User: The target is a Crp/Fnr family transcriptional regulator from Thalassospira, and the binder is an 86-residue minibinder.

Target sequence: MSRRNLVAADYDLISNVAVMSAFSRPEVADMVSGTAVSIYPASQLLFNEGEAADKFFIVIKGQVRLFRILGDGRVTLFHLVAAGEPLAEAVMLAGQNYPVSAECAPGSEVVAISKTQFVTRLKADRAMIGRMMQSLIERERFFYQELHDLRQRSPMQRLAGFLLAQDGGDKLSVPKHVIANRIGVTPETFSRALRRLEDGGFIERDVDMTIRDRDGLSRFAQ

Starting binder: MEEVKKKIAKILKEALEEQIENGEDEENTEYYFFLVEFYIEQVLEDEDIDDEELEEFLDQLRELFSIRGLDEEFEEIADMIRKYKS

Co-folded model of the target and the binder:
Amino acid sequence: MSRRNLVAADYDLISNVAVMSAFSRPEVADMVSGTAVSIYPASQLLFNEGEAADKFFIVIKGQVRLFRILGDGRVTLFHLVAAGEPLAEAVMLAGQNYPVSAECAPGSEVVAISKTQFVTRLKADRAMIGRMMQSLIERERFFYQELHDLRQRSPMQRLAGFLLAQDGGDKLSVPKHVIANRIGVTPETFSRALRRLEDGGFIERDVDMTIRDRDGLSRFAQ
Amino acid sequence: MEEVKKKIAKILKEALEEQIENGEDEENTEYYFFLVEFYIEQVLEDEDIDDEELEEFLDQLRELFSIRGLDEEFEEIADMIRKYKS
């Protein structure tokens, strides 16, 4: 492993990473001042599964393999992290352990950012939390709007809507297969949706289904 | 502090597990809940935050929870944060 100084292209790449998007270019430069790009000519571990996550990484060049070693010594590839992508930022910030092991491919270049570096910069301006929150809100709106609008309704939402639409109050005597067919799901999907609504306290299952939280079910169905 | 953090972490963990069980994407859901927990912890640790700043944070947190249908969880967590900061 060798090191090189960051150049303008590295700062551009780092600044475009989602978790960094609330920071300006000067703020990114300040956060990573004194940090070098690590160059790995051969395969090398960045971290092992179960270690405390005290840094996250941004792949500058090459790729990083996320993997787990099974009890018999075999390796299961989990994911490949490409250049321009971060890894482990959320688990680090949440104080979790690394959930898998990570290995640099030969020729990879990586920047490591400690929790201390990130949090120190985050705390330098109280408005920064607000900007980070806004970035997450925008990400969630885009993701949720694009995917859930395309799906229209989940199986649970369809089941909830069906139950609310039944004439006869809170107690329902409708065969399971009739419900599954009406809402367009497989029996297996229906059983999972039903269990979920019961576990959430919205309904109770016995010979008949009984709605226990009509207001909550109504909010969920929308 | 540590008791409040543990209670909030438990609520968030249960919501996370519930959403994954309902078919939400595991990686994106974990990312969301881990960052939410981190930002809550930063606000809890900020001894100098004033009432206006706290309410601005809670308005944003409400929106995050609402997007994922977690309004009840938000109200419970917000009450704990306000009580701790009072």
């Amino acid at each position: 492993m060798s090191r090189r100084n960051l150049v303008a292209a590295d700062y551009d790449l780092i600044s475009n990473v989602a978790v960094m998007s609330a920071f300006s270019r000067p703020e990114v430069a300040d956060m990573v001042s004194g940090t070098a790009v690590s160059i790995y000519p051969a395969s090398q571990l960045l971290f092992n599964e179960g270690e405390a996550a005290d840094k996250f990484f941004i792949v500058i060049k090459g790729q990083v393999r996320l993997f787990r070693i099974l009890g018999d010594g075999r390796v299961t590839l989990f994911h490949l992290v490409a250049a321009g992508e971060p890894l482990a930022e959320a688990v680090m910030l949440a104080g979790q352990n690394y959930p898998v092991s990570a290995e640099c491919a030969p020729g990879s270049e990586v920047v490591a950012i400690s929790k201390t570096q990130f949090v120190t910069r985050l705390k330098a301006d109280r408005a920064m939390i607000g900007r980070m929150m806004q970035s997450l809100i925008e990400r969630e709106r885009f993701f949720y709007q694009e995917l859930h609008d395309l799906r229209q309704r989940s199986p649970m939402q369809r089941l909830a809507g069906f139950l609310l639409a039944q004439d006869g109050g809170d107690k329902l005597s409708v065969p399971k297969h009739v419900i599954a067919n009406r809402i367009g799901v497989t029996p297996e999907t229906f059983s999972r949706a039903l269990r979920r609504l019961e576990d959430g306290g919205f309904i109770e299952r016995d010979v008949d289904m009984t709605i226990r939280d009509r207001d909550g079910l109504s909010r969920f169905a929308q | 502090m540590e008791e409040v953090k543990k209670k909030i972490a438990k609520i968030l963990k249960e919501a996370l597990e519930e959403q994954i069980e309902n078919g939400e994407d595991e990686e994106n859901t974990e990312y969301y809940f881990f960052l939410v927990e981190f930002y809550i912890e930063q606000v809890l640790e900020d001894e100098d935050i004033d009432d206006e700043e706290l309410e601005e944070f809670l308005d944003q947190l409400r929106e995050l929870f609402s997007i994922r249908g977690l309004d009840e969880e938000f109200e419970e967590i917000a009450d704990m944060i306000r009580k701790y900061k009072s």

What is the site like?

Expert: It is mostly helical, with hydrophobic target residues such as L93, L122, M133 and I137 bordered by charged ones such as K123, R126 and E140. The binder meets it with helices 2 and 3. However plausible, the structures and binding effects discussed here are computed, not measured.

User: Taking the start as the working design, how does E53Y+F57L+R68K compare?

Expert: It is predicted to underperform badly. In the working design's helix 3, E53 and R68 form salt bridges with target R126 and E140, while F57 rests against target I129 and M133. The mutant cannot be placed reliably, so its contacts offer no explanation.

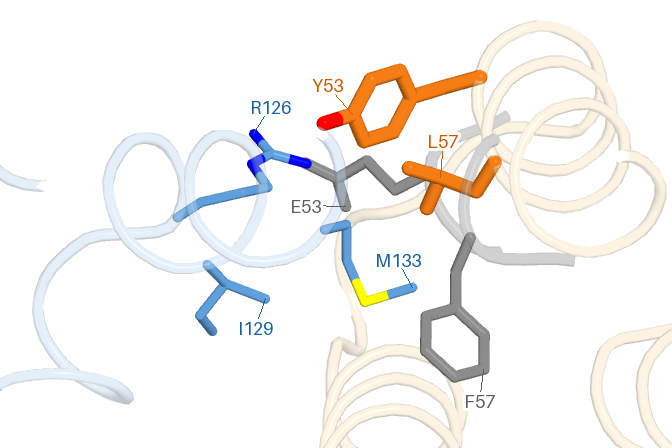
Binder F57L and E53Y near target R126, I129 and M133, with old side chains gray, new ones orange and target residues blue. In every panel, a dashed line is a polar contact in that particular model; some don't hold up in repeat predictions, and the text doesn't count them.

User: Give me a call on F34H+L35E+I67R: keep, cut, or indifferent?

Expert: Cut; predicted binding is far worse. On binder helix 2, F34 covers target A90, V91, A94 and Q96, whereas histidine retains only A94. Binder E35 pairs with target R139 but brings charge against L93 and L136, probably a costly burial. On helix 3, I67R trades target E140, R141 and Y144 for I137. The binder shifts, and no single mutation can be blamed.

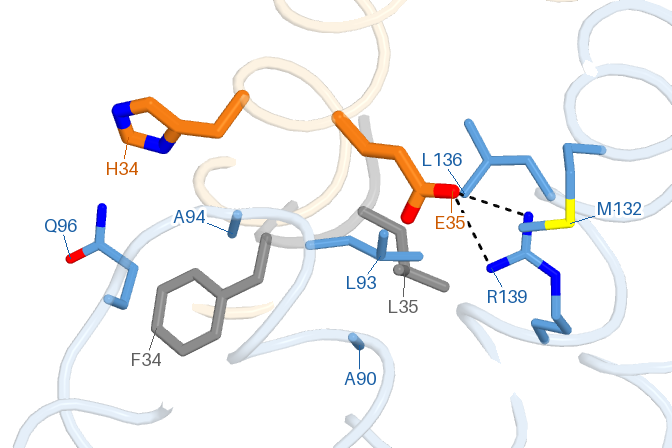
Binder L35E and F34H with target A90, L93, A94, L136 and R139.

User: Would F38L hurt how the binder sticks?

Expert: Yes, it's predicted to hurt a lot. F38, on binder helix 2, sits against target L93, V119 and L122. Leucine meets L122, K123 and I129 instead, and the binder moves, suggesting that the broad ring helps seat the helix.

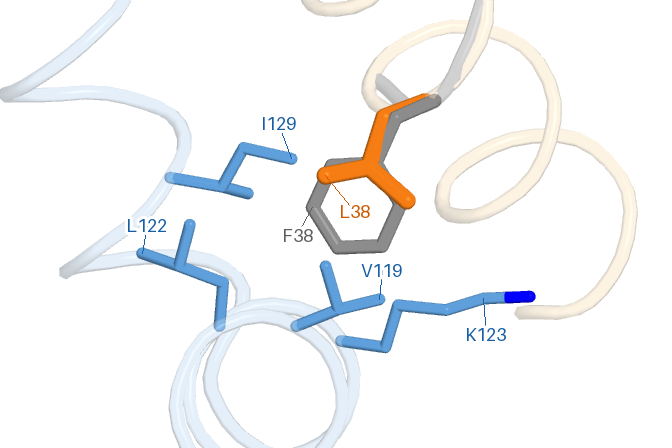
Binder F38L with target V119, L122, K123 and I129, the old binder overlaid on the new pose.

User: Pick a word for the N28R mutant's binding: stronger or weaker?

Expert: Neither; it is modelled as about equal. This helix 2 position swaps a hydrogen bond to target R139 for a salt bridge with E140, still touching F143. Binder R68 gains a hydrogen bond to target Y144, while binder F57 loses target I129, so the changes may cancel. The start remains the working design.

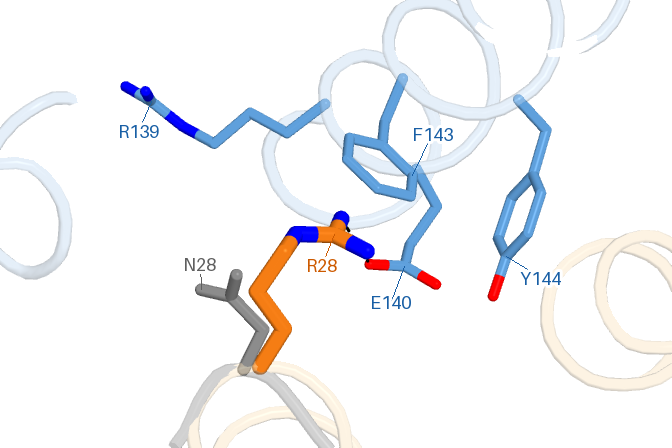
Binder N28R with target R139, E140, F143 and Y144.

User: How does F38V measure up to the working design?

Expert: It is expected to fall far short. Valine touches target V119, K123 and I129 but loses L93 and L122, and the binder is displaced. A short, branched side chain probably cannot fill the ring's space.

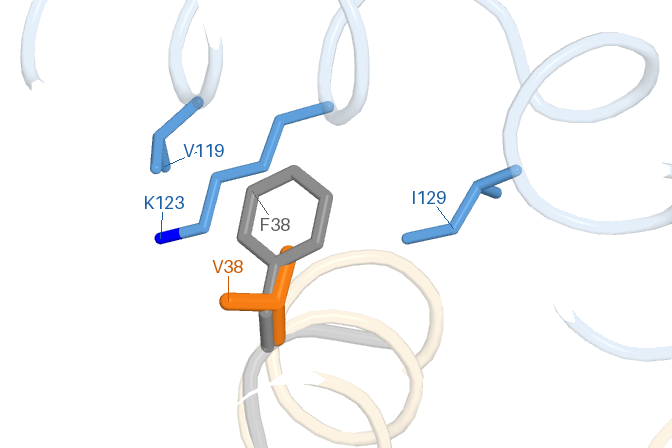
Binder F38V with target V119, K123 and I129, the old binder overlaid on the new pose.

User: Keep or cut F57M+Q60F+E63K?

Expert: Cut; computed binding drops sharply. On binder helix 3, F57M gives up target I129 and M133 and only grazes R126. Q60F lies against target M133, Q134 and I137 but cannot make glutamine's hydrogen bond to the G130 backbone. E63K loses the salt bridge to target R141. Any of these losses could contribute.

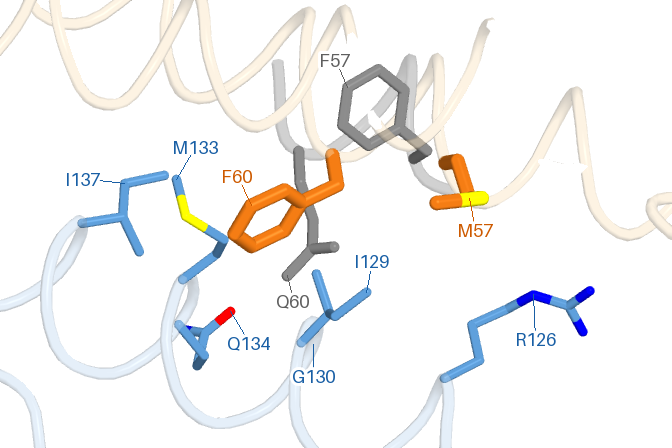
Binder Q60F and F57M with target R126, I129, G130, M133 and I137.

User: Would L35M+E37Q+Q42M hurt binding?

Expert: No, it's predicted to help, and this mutant becomes the working design. On binder helix 2, Q42 touches only target I129, whereas methionine also reaches V119, L122 and K123. L35M moves from target L136 to A90 and L93, and E37Q, previously without a steady partner, brushes A94. Fuller hydrophobic coverage is a plausible reason, though the credit cannot be divided.

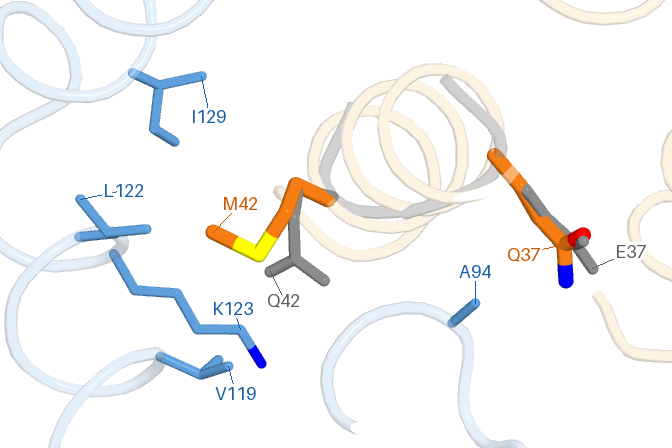
Binder Q42M and E37Q with target A94, V119, L122, K123 and I129.

User: Is Y31L+Y32H+M42L stronger or weaker?

Expert: Much weaker, by prediction. On binder helix 2, Y31L keeps target A90 but loses E89 and R139, and M42L keeps L122 and K123 but loses V119 and I129. Y32H adds a hydrogen bond to target E140, apparently too little to offset the reduced reach.

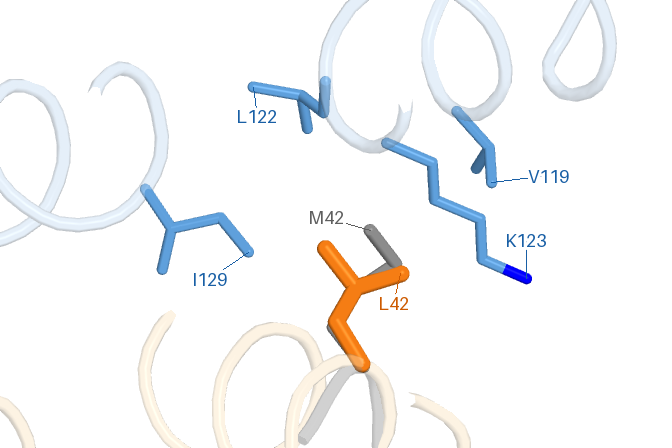
Binder M42L with target V119, L122, K123 and I129.

User: Evaluate Q60R+L64W+I67A against the working design.

Expert: It is predicted to underperform. On binder helix 3, Q60R loses the hydrogen bond to target G130, and L64W exchanges target L136 for E140 while keeping I137. Binder I67 spans target I137, E140, R141 and Y144, but alanine holds none of them. Lost packing may be responsible.

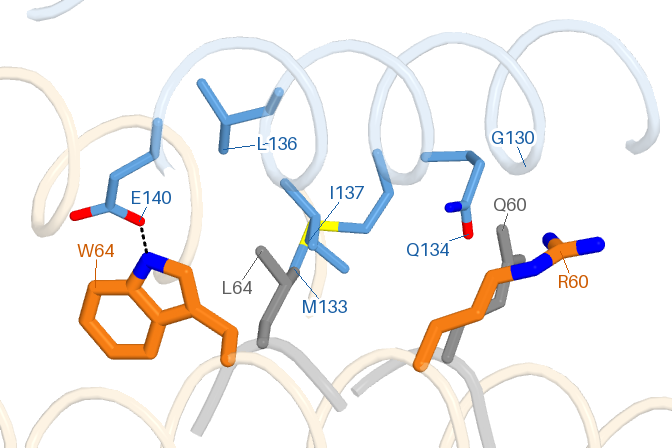
Binder Q60R and L64W with target G130, M133, L136, I137 and E140.

User: What's the call on D48E?

Expert: Indifferent; modelled binding is flat, so D48 stays. This binder loop position only skims target R126 with either acid, and the extra length seems to add nothing.

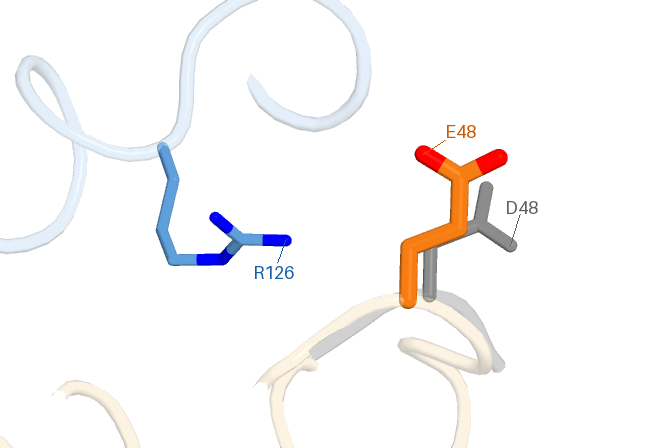
Binder D48E with target R126.

User: Would E63K alone hurt?

Expert: No real effect is expected, and E63 stays. Lysine loses the salt bridge to target R141 but still leans on I137. That bridge looks dispensable, which casts suspicion on F57M and Q60F in the earlier triple mutant, although the background differs.

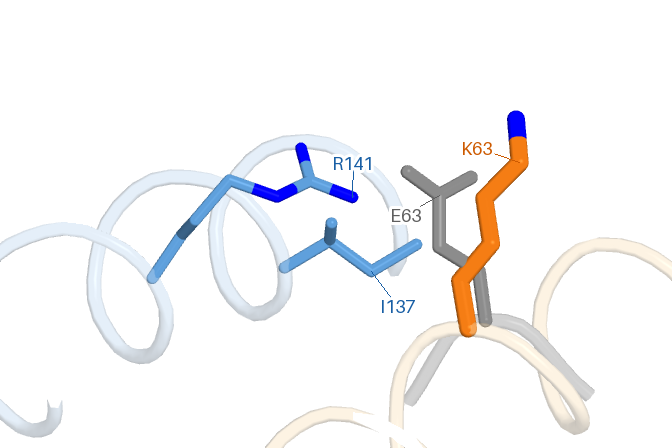
Binder E63K with target I137 and R141.

User: Stronger or weaker with F38M?

Expert: Far weaker in the prediction. Methionine retains target V119 and L122 but misses L93, and binder F34 loses target A90 and V91. Leucine, valine and methionine at binder position 38 all lose L93, suggesting that the ring's shape matters beyond its hydrophobicity.

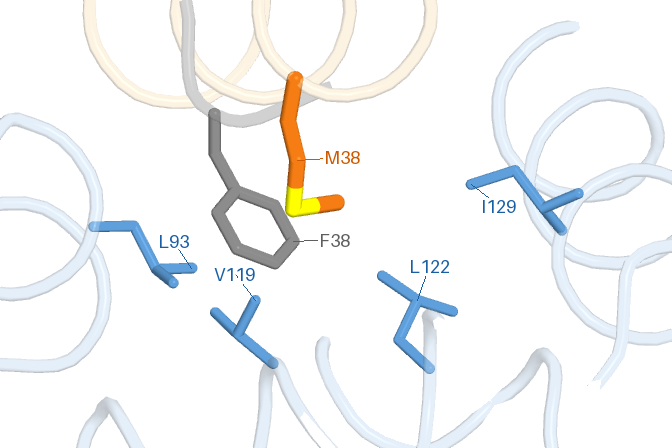
Binder F38M with target L93, V119, L122 and I129.

User: How does E63Q compare with the working design?

Expert: It is expected to match it, and is not carried forward. Glutamine stays against target I137 and replaces the R141 salt bridge with a hydrogen bond, another sign that charge matters little here.

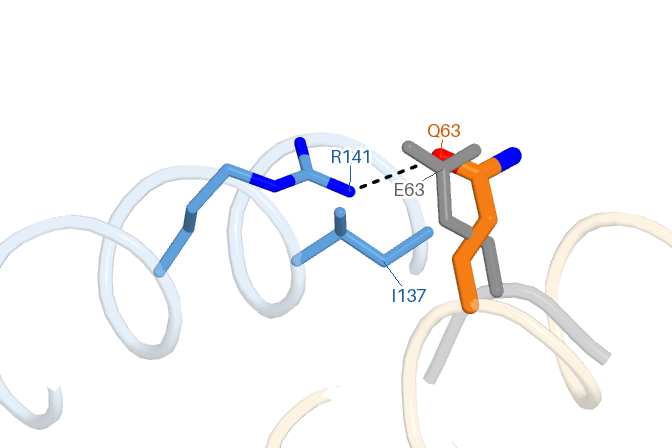
Binder E63Q with target I137 and R141.

User: Keep or cut N28R on the present working design?

Expert: Keep; predicted binding improves, so it joins the working design. Here binder N28 only hydrogen-bonds to target R139, while arginine pairs with E140 and adds contact with F143. In the starting binder, asparagine already touches F143, which may explain why the same mutation is neutral there.

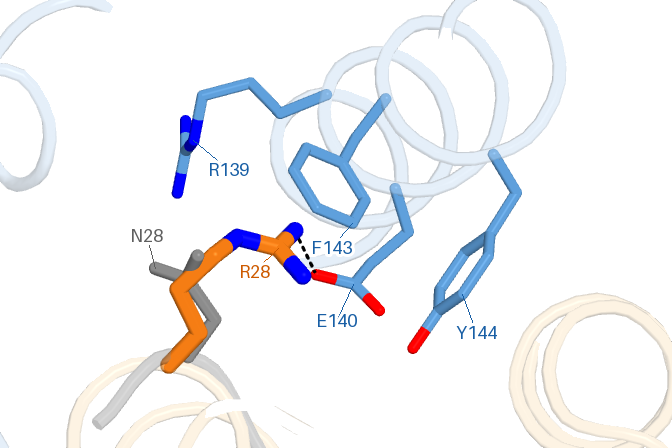
Binder N28R alongside target R139, E140, F143 and Y144.

User: Would R68N hurt?

Expert: Yes, it's predicted to hurt. Binder R68 forms a salt bridge with target E140 and both hydrogen-bonds to and lies against Y144. Asparagine hydrogen-bonds to both, but probably lacks the charge and length to substitute fully.

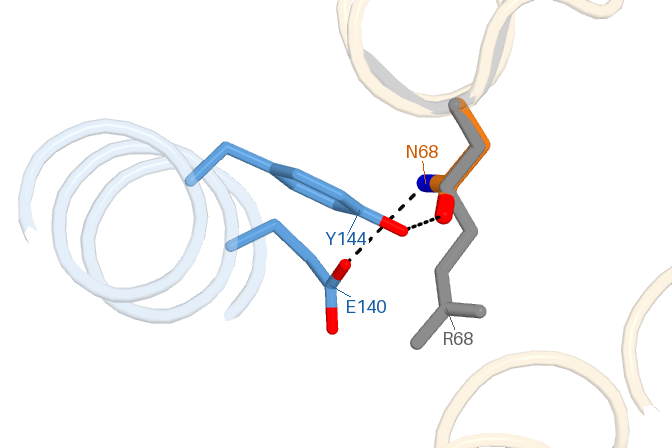
Binder R68N with target E140 and Y144.

User: And Q60R alone: stronger or weaker?

Expert: Neither; predicted binding is about equal, so Q60 stays. Arginine gives up the backbone hydrogen bond to target G130 but lies along G130, M133 and I137, perhaps compensating. This points toward L64W or I67A in the earlier combination, without isolating either.

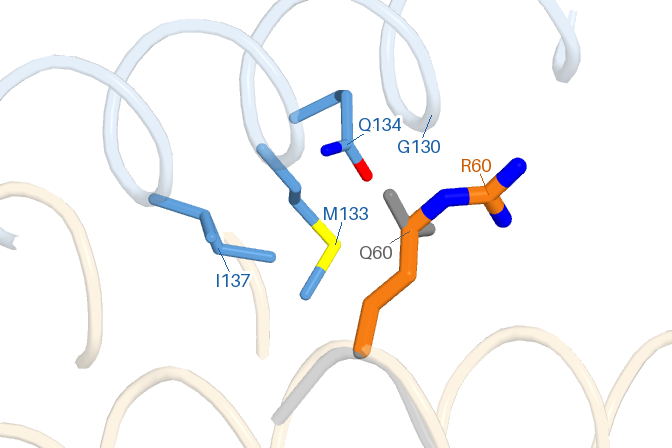
Binder Q60R with target G130, M133, Q134 and I137.

User: Which design comes out best overall?

Expert: The one carrying N28R+L35M+E37Q+Q42M. It is predicted to bind far better than the start, with a confidently modelled interface.

Final binder: MEEVKKKIAKILKEALEEQIENGEDEERTEYYFFMVQFYIEMVLEDEDIDDEELEEFLDQLRELFSIRGLDEEFEEIADMIRKYKS

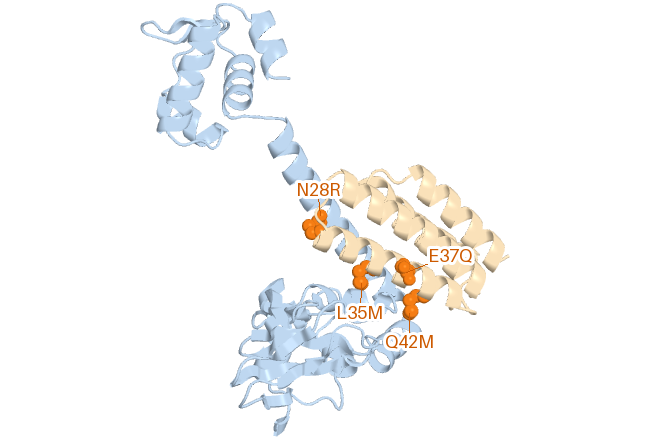
The whole final complex, target pale blue and binder pale orange, with side chains that differ from the start as orange spheres.

User: What does this target want from a binder?

Expert: The predictions favor broad hydrophobic coverage from binder helix 2. The clearest case is phenylalanine at 38, against target L93, V119 and L122. Methionines at binder 35 and 42 and the aromatics Y31 and F34 also look useful, though that evidence comes from combined mutations.

Around target E140, F143 and Y144, they favor arginine at binder 68 and, depending on the background, at 28. Aliphatic side chains at binder 64 and 67 probably help too, while 48, 60 and 63 tolerate the single mutations tried.

They argue against replacing the F38 ring with an aliphatic side chain or shortening R68 to asparagine and, less certainly, against putting an acid at binder 35 or trimming I67.